# Substitutions in a minibinder against a nucleotidyltransferase family protein

A lone tryptophan lay among the loops, strands and helices of the site studied on this target, a nucleotidyltransferase family protein from Gammaproteobacteria. Every structure and outcome here was computed, not measured at the bench.

Target sequence: MQPTDIRQIATELVQVLGPTDWAIGGSFLLQCYGIEPQARDLDLVCTLERFEQFKTLLSQYAHLVPVSLHPIYRSKGFARFNKNGLVIELMAGIQVLKDDGLQQFLFQPEKTSWQQGLPLMQLADWLVLYQLFERPKRVAQLQQYFNDTTHTIKTNR

Starting minibinder, 65 residues: GKSKEYWDEHYEEIREMFEMIRALGDKEILRMFIRALHRAENVEEVREAYRELKALYERKKAARQ

The two are predicted to dock like this:
Amino acid sequence: MQPTDIRQIATELVQVLGPTDWAIGGSFLLQCYGIEPQARDLDLVCTLERFEQFKTLLSQYAHLVPVSLHPIYRSKGFARFNKNGLVIELMAGIQVLKDDGLQQFLFQPEKTSWQQGLPLMQLADWLVLYQLFERPKRVAQLQQYFNDTTHTIKTNR
Amino acid sequence: GKSKEYWDEHYEEIREMFEMIRALGDKEILRMFIRALHRAENVEEVREAYRELKALYERKKAARQ
Repeated sequence: MQPTDIRQIATELVQVLGPTDWAIGGSFLLQCYGIEPQARDLDLVCTLERFEQFKTLLSQYAHLVPVSLHPIYRSKGFARFNKNGLVIELMAGIQVLKDDGLQQFLFQPEKTSWQQGLPLMQLADWLVLYQLFERPKRVAQLQQYFNDTTHTIKTNR
Repeated sequence: GKSKEYWDEHYEEIREMFEMIRALGDKEILRMFIRALHRAENVEEVREAYRELKALYERKKAARQ
């Protein structure tokens, strides 16, 4: 999937879904901050109360891909779509089964950061989410970014 | 989606292994398999954990005789 296709698709999603109750995360979020050179999919998070509405709107825009219940990823709402070869995933009520029980992440749409016309989640929230999903390479990538940004701020005038 | 790449490639097999482990009804074995699923870096590690935990279950079952 080409990077220009992802940004164009994300821009179109703002028209499809409207401006509230959802935001972009995952590797495309990291790309927007210059952390990831090339995202290969698009991750969307929304409020649980709007999940079914957004799923319906996305089904009119992209091809709904059948999914089975995942044994570990137990989000209350999950849907996968394909648009021109790009995988788009929509999540709400994010939950992950850990060895000591079900662990949750609360999406707070009021924290959305609008950049270049796109509603982005906070990087700090995706550090939490990558820890929840147990993605150590992504965790390290974000920790390095935060460390570098903190040192840059401290050394700038 | 940010699942591990091998999970996407072997999703149906991993799901079936999980359901088989859950059906054993042994909470300790299920906990161990969940931990193994999070730690595994490829499907073969999941398969090995599955085989080991099924064998452990049979030993525990036999010990209850």

Initially, binder helix 1 lay along the target's Ser68–Ile72 loop, while helix 2 met target Ile72, Leu97–Asp99 and Glu134. Each step was compared with the parent sequence, the best design so far, and substitutions were carried forward only where stated.

## Step 1: p.His38Glu

For the p.His38Glu variant, we expected binding to be far weaker than the parent sequence's. In helix 2, binder His38 had rested against target Ile72, Lys98 and Glu134 and hydrogen-bonded to the Leu97 backbone. The variant could not be placed reliably, perhaps because glutamate lost that bond and repelled target Glu134.

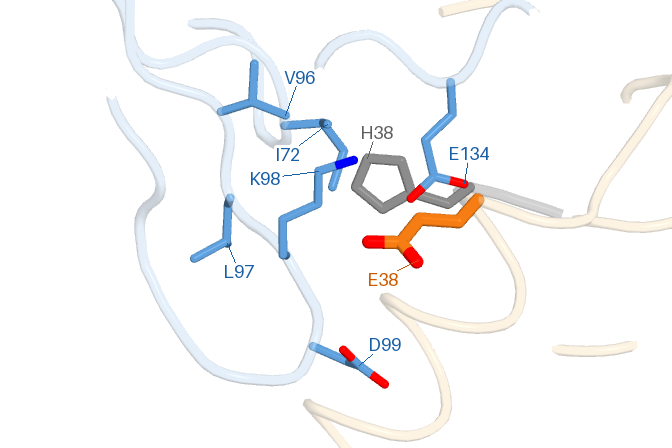
p.His38Glu overlaid on the parent's placement near target Ile72, Leu97 and Glu134, with the old side chain gray, the new orange and target residues blue. Only one of the repeated predictions is pictured each time, with dashes for its possible hydrogen bonds; the text goes by what most predictions agree on, which may be fewer bonds.

## Step 2: p.Gly1Arg, p.Lys2Tyr, p.Ile34Tyr

Entry p.Gly1Arg, p.Lys2Tyr and p.Ile34Tyr — predicted effect: strongly unfavorable for binding. In the binder's N-terminal loop, Gly1 had grazed target Asp41 and Asp43, and Lys2 had touched target Arg135. Binder Ile34, in helix 2, had lain against target Leu97–Asp99, where tyrosine may have been too bulky. No dependable complex emerged, and the cause was not isolated.

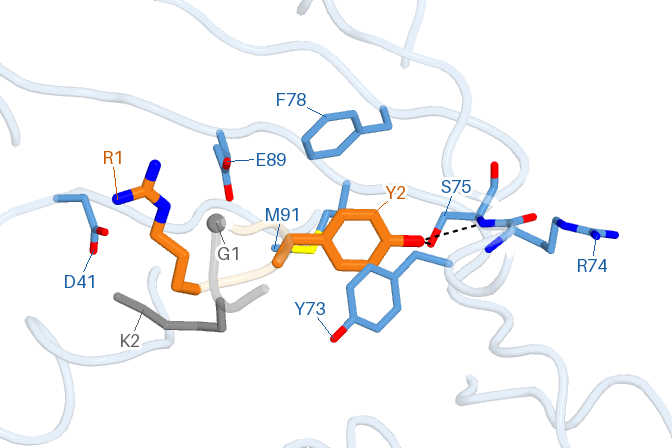
p.Lys2Tyr and p.Gly1Arg with target Asp41, Tyr73, Phe78 and Glu89.

## Step 3: p.Tyr11Pro, p.Ile29Val, p.Leu56Glu

Following p.Tyr11Pro, p.Ile29Val and p.Leu56Glu, the binder was predicted to bind far less tightly. Its Tyr11 had hydrogen-bonded to the backbone of target Ser68 and Leu69, whereas its Ile29 and Leu56 had made no lasting target contact. Placement became uncertain. Proline may have distorted helix 1, or glutamate may have destabilized helix 3.

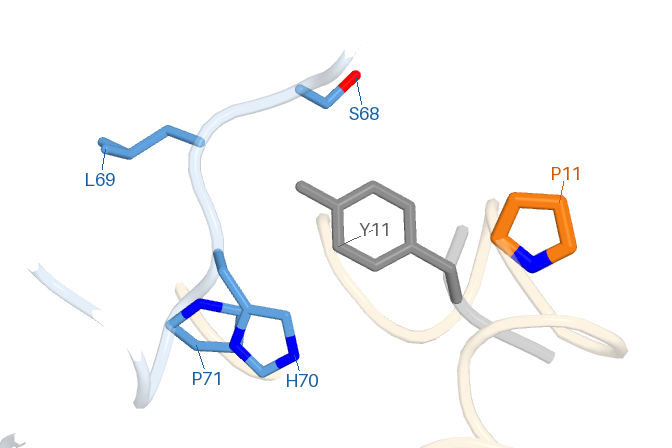
p.Tyr11Pro overlaid on the parent's placement beside target Ser68–Pro71.

## Step 4: p.Arg31Lys, p.Arg35Tyr, p.Leu37Glu

For the variant with p.Arg31Lys, p.Arg35Tyr and p.Leu37Glu, we expected much weaker binding. Both helix 2 arginines had held target Asp99, Arg31 through a hydrogen bond to its backbone and Arg35 through a salt bridge. Binder Leu37 had touched target Ile72. No reliable arrangement remained, plausibly because a charge pair disappeared while a carboxylate arrived beside a nonpolar surface.

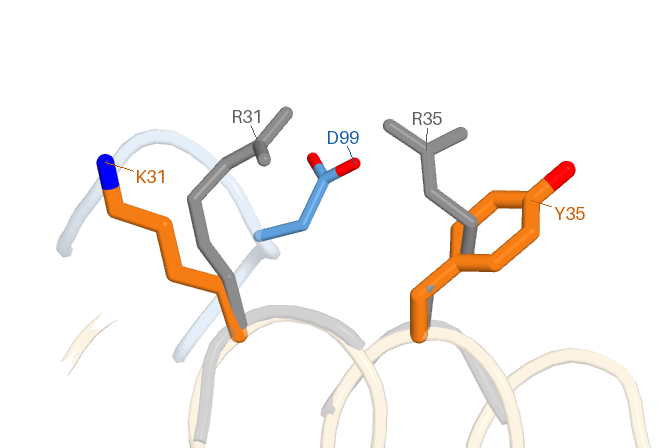
p.Arg35Tyr and p.Arg31Lys overlaid on the parent's placement beside target Asp99.

## Step 5: p.Trp7Glu

Entry p.Trp7Glu — predicted effect: favorable for binding. In helix 1, binder Trp7 had leaned on target His70 and Ile72. Glutamate gave up Ile72 but stayed against His70 and hydrogen-bonded to it, suggesting that a polar acceptor suited this histidine better than a large ring did. The variant became the parent sequence.

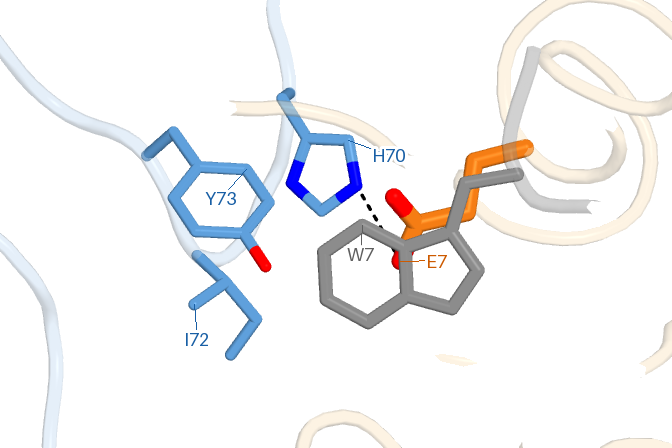
p.Trp7Glu with target His70, Ile72 and Tyr73.

## Step 6: p.Asp8Asn, p.Phe18Arg, p.Arg35His

Following p.Asp8Asn, p.Phe18Arg and p.Arg35His, the binder was predicted to hold the target far less tightly. Its Asp8 and Arg35 had formed salt bridges with target Arg80 and Asp99, respectively, and its Phe18, in helix 1, had covered target Pro71 and Leu97. The modelled complex became unreliable. Removing charge pairs and putting arginine on a hydrophobic patch could both have contributed.

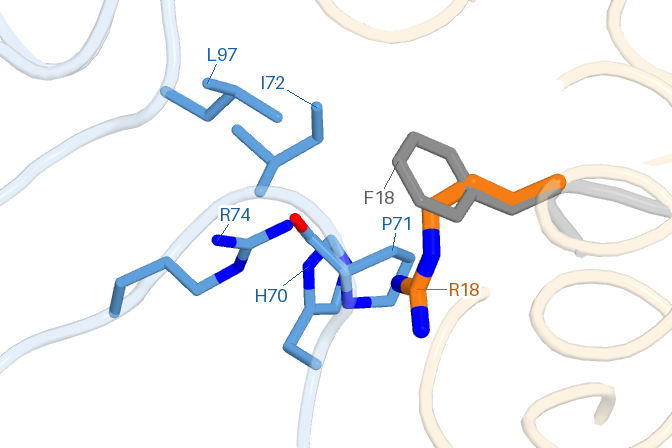
p.Phe18Arg overlaid on the parent's placement near target Pro71, Arg74 and Leu97.

## Step 7: p.Arg15Met

For the p.Arg15Met variant, we expected weaker binding. Binder Arg15, in helix 1, had lacked a stable target partner. Methionine reached target Pro71, and binder Arg31 regained its hydrogen bond to the target's Asp99 backbone. These gains did not explain the decline.

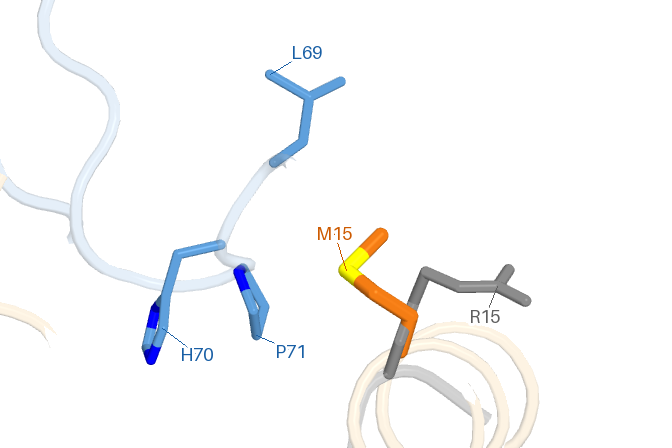
p.Arg15Met with target Leu69, His70 and Pro71.

## Step 8: p.Glu7Arg

Entry p.Glu7Arg — predicted effect: strongly unfavorable for binding. Binder Glu7 had hydrogen-bonded to target His70, whereas the arginine variant found no convincing placement. Arginine's positive side chain donates hydrogen bonds, so the result fitted a preference for an acceptor here.

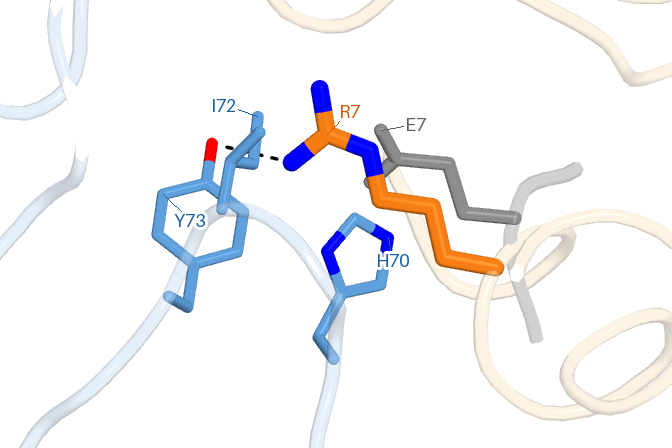
p.Glu7Arg with target His70, Ile72 and Tyr73.

## Step 9: p.Phe18Leu, p.Arg31Val, p.Ile34Val

Following p.Phe18Leu, p.Arg31Val and p.Ile34Val, predicted binding was much looser. Binder Phe18 had met target Pro71 and Leu97, binder Arg31 had met Asp99, and binder Ile34 had met Leu97 and Lys98. Every replacement was smaller, so together they may have left the interface underfilled, although the resulting complex was too uncertain to tell.

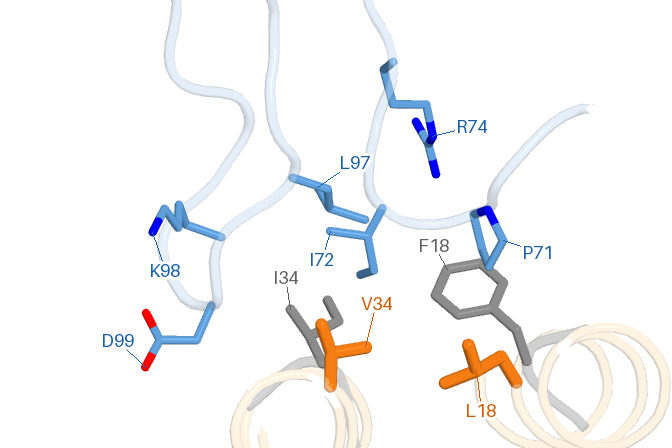
p.Ile34Val and p.Phe18Leu overlaid on the parent's placement near target Pro71, Leu97 and Lys98.

## Step 10: p.Ile14Val

For the p.Ile14Val variant, we expected weaker binding. In helix 1, valine made firmer contact with target Pro71 than isoleucine had. Elsewhere, binder Gly1, Lys2 and Arg35 gained contacts with target Asp43, Tyr73 and Asp99, respectively, but Lys2 lost its salt bridge to Asp43. That loss may have outweighed the gains.

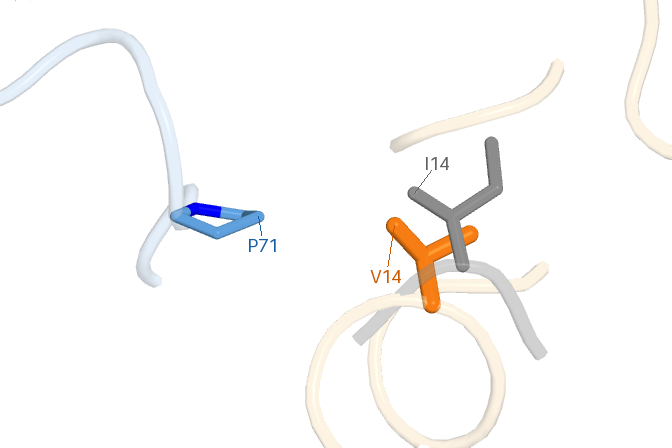
p.Ile14Val with target Pro71.

## Step 11: p.Ser3Leu

Entry p.Ser3Leu — predicted effect: strongly unfavorable for binding. In the N-terminal loop, binder Ser3 had rested on target Tyr73. With leucine, the binder had no trustworthy placement. A branched side chain unable to hydrogen-bond may have suited this spot poorly.

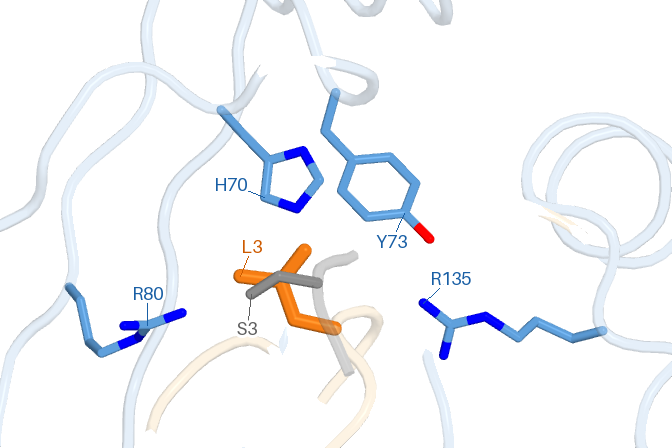
p.Ser3Leu with target His70, Tyr73, Arg80 and Arg135.

## Step 12: p.Lys4Tyr, p.Glu7Ser, p.Tyr11Phe

Following p.Lys4Tyr, p.Glu7Ser and p.Tyr11Phe, the binder was predicted to bind less tightly. Its Tyr4 lost lysine's glancing contacts with target Tyr73 and Arg135, its Ser7 let go of target His70, and its Phe11 touched target Ser68 and His70 instead of Ser68 and Leu69. Binder Ile14 and Arg15 gained contacts, but Lys2 and Ser3 lost theirs with target Asp43, Arg135 and Tyr73. A loosened N-terminal region offered a plausible explanation.

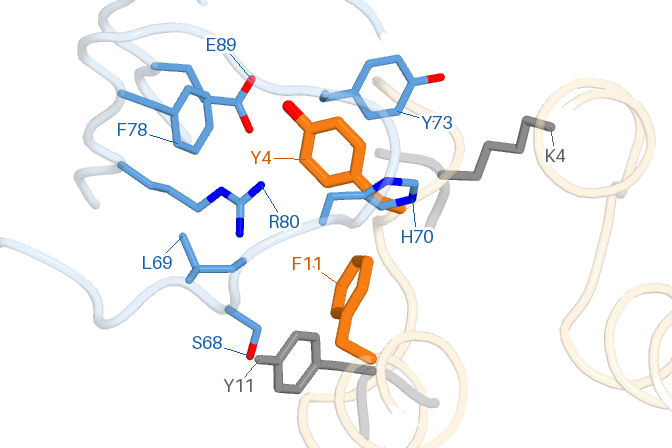
p.Tyr11Phe and p.Lys4Tyr with target Ser68, Leu69, His70 and Tyr73.

## Step 13: p.Gly1Ile, p.Tyr11Ile, p.His38Ser

For the variant with p.Gly1Ile, p.Tyr11Ile and p.His38Ser, we expected weaker binding. Binder Ile1, like glycine, had no steady partner, while Ile11 added target His70 to its contacts. Binder Ser38 hydrogen-bonded to target Glu134 but lost histidine's packing and its bond to target Leu97. The binder shifted, and its Lys2 and Ser3 lost contacts, so no single substitution could be blamed.

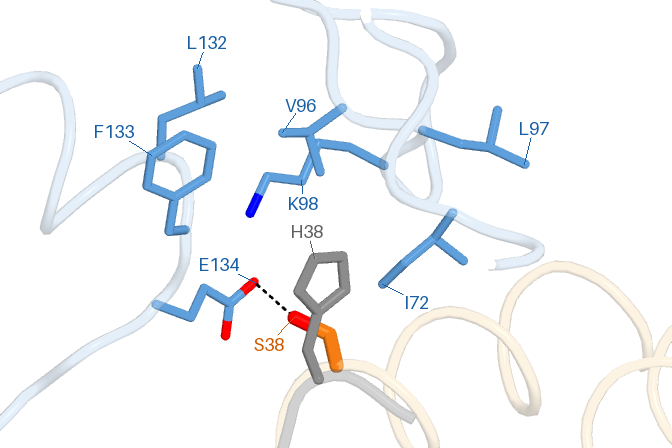
p.His38Ser with target Ile72, Leu97, Lys98 and Glu134.

## Step 14: p.His38Thr

Entry p.His38Thr — predicted effect: strongly unfavorable for binding. Binder His38 had spanned target Ile72, Lys98, Glu134 and the Leu97 backbone, and threonine left no credible complex. Taken with glutamate and serine, this suggested that the position needed the ring's combination of reach, packing and hydrogen bonding.

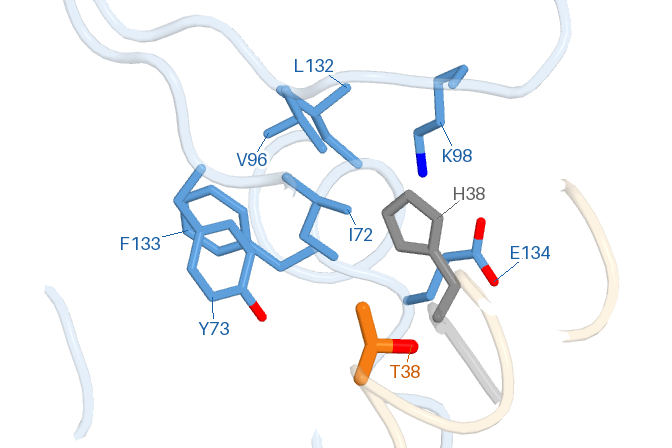
p.His38Thr with target Ile72, Lys98 and Glu134.

## Step 15: p.Lys2Trp, p.Ser3Tyr, p.Tyr11Ala

Following p.Lys2Trp, p.Ser3Tyr and p.Tyr11Ala, the binder was predicted to bind far more tightly. Its Lys2 had formed salt bridges with target Asp43 and Glu89. Tryptophan instead nestled among target Val45, Phe78, Glu89, Met91, Trp126 and Phe133, while its backbone hydrogen-bonded to target Glu89 and Arg135.

Binder Tyr3 kept serine's contact with target Tyr73, added His70 and Phe78, and hydrogen-bonded to the Ser68 backbone. Binder Ala11 only brushed target Ser68, giving up tyrosine's packing. Elsewhere, the binder's Gly1 backbone gained hydrogen bonds to target Asp41 and Asp43, as did its Glu7 to target Tyr73.

Filling a largely hydrophobic pocket probably more than repaid the lost salt bridges, although none of these substitutions was tested alone. All three were carried into the new parent sequence.

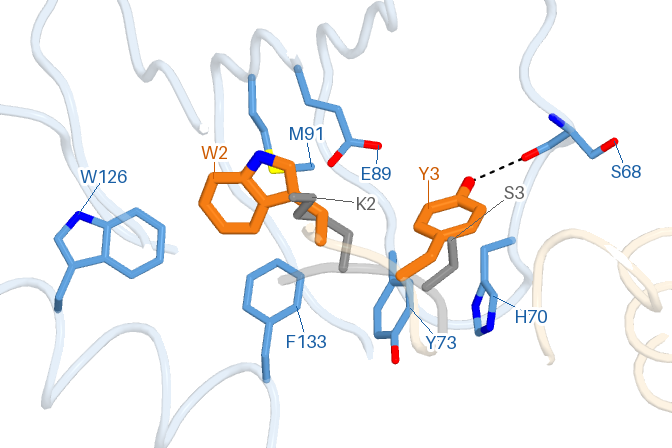
p.Lys2Trp and p.Ser3Tyr with target Ser68, Tyr73, Met91, Trp126 and Phe133.

## Step 16: p.Ile34Leu

For the p.Ile34Leu variant, we expected far weaker binding. Binder Ile34 had lain against target Leu97 and Lys98, and leucine kept Leu97 but traded Lys98 for Ile72. Isoleucine's particular shape may have mattered, although this modest exchange did not explain so large a decline.

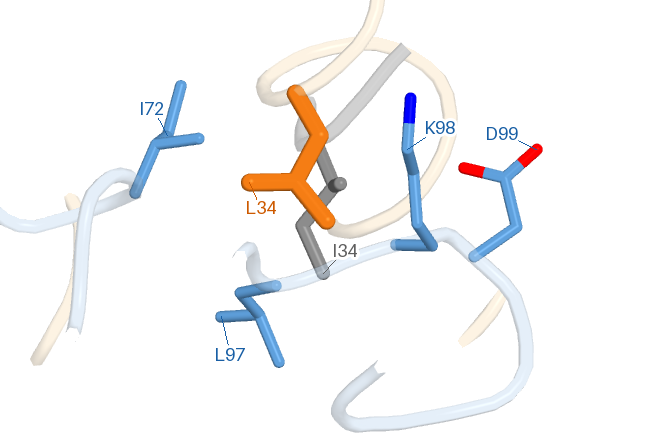
p.Ile34Leu with target Ile72, Leu97, Lys98 and Asp99.

## Step 17: p.Arg31Tyr

Entry p.Arg31Tyr — predicted effect: strongly unfavorable for binding. Binder Arg31 had lain along target Asp99, and the variant could not be positioned with any assurance. A long, flexible, positive side chain probably suited this acidic loop better than a rigid ring. Lysine and valine had also appeared here in disfavored variants, though never alone.

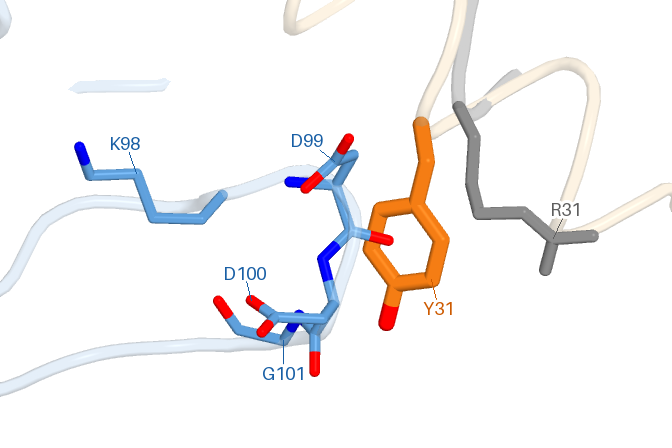
p.Arg31Tyr overlaid on the parent's placement beside target Lys98–Gly101.

## The resulting design and the target's preferences

The best design came from step 15 and carried p.Lys2Trp, p.Ser3Tyr, p.Trp7Glu and p.Tyr11Ala. Its modelled interface was confident, and its predicted binding was far better than the starting design's.

Final sequence: GWYKEYEDEHAEEIREMFEMIRALGDKEILRMFIRALHRAENVEEVREAYRELKALYERKKAARQ

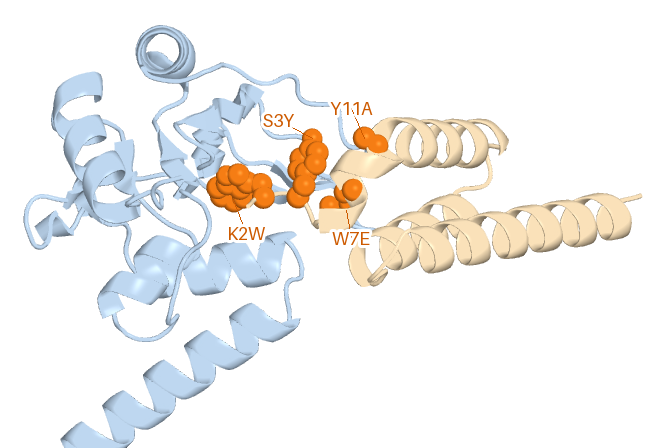
The whole final complex, with the target pale blue, the binder pale orange and side chains that differ from the start as orange spheres.

At the binder's N-terminus, the predictions favored Trp2 in the pocket around target Trp126, together with Tyr3 against target His70, Tyr73 and Phe78. In that combination, a small alanine sufficed at position 11. Along helix 1, they favored an acceptor, Glu7, beside target His70, and the best design retained acidic Asp8 opposite target Arg80 and hydrophobic Ile14 and Phe18 over target Pro71.

On helix 2, the predictions favored keeping Arg31 and Arg35 near target Asp99, nonpolar Ile34 and Leu37 against target Leu97 and Ile72, and His38 bonded to the target's Leu97 backbone. Support for binder positions 2, 8, 11, 18, 35 and 37 came only from combined substitutions.

The predictions disfavored leucine at binder position 3, arginine at 7, methionine at 15, tyrosine at 31 and every replacement tried at 38. Even conservative changes to the binder's Ile14 and Ile34 cost predicted binding, so similar chemistry was no guarantee of a similar fit.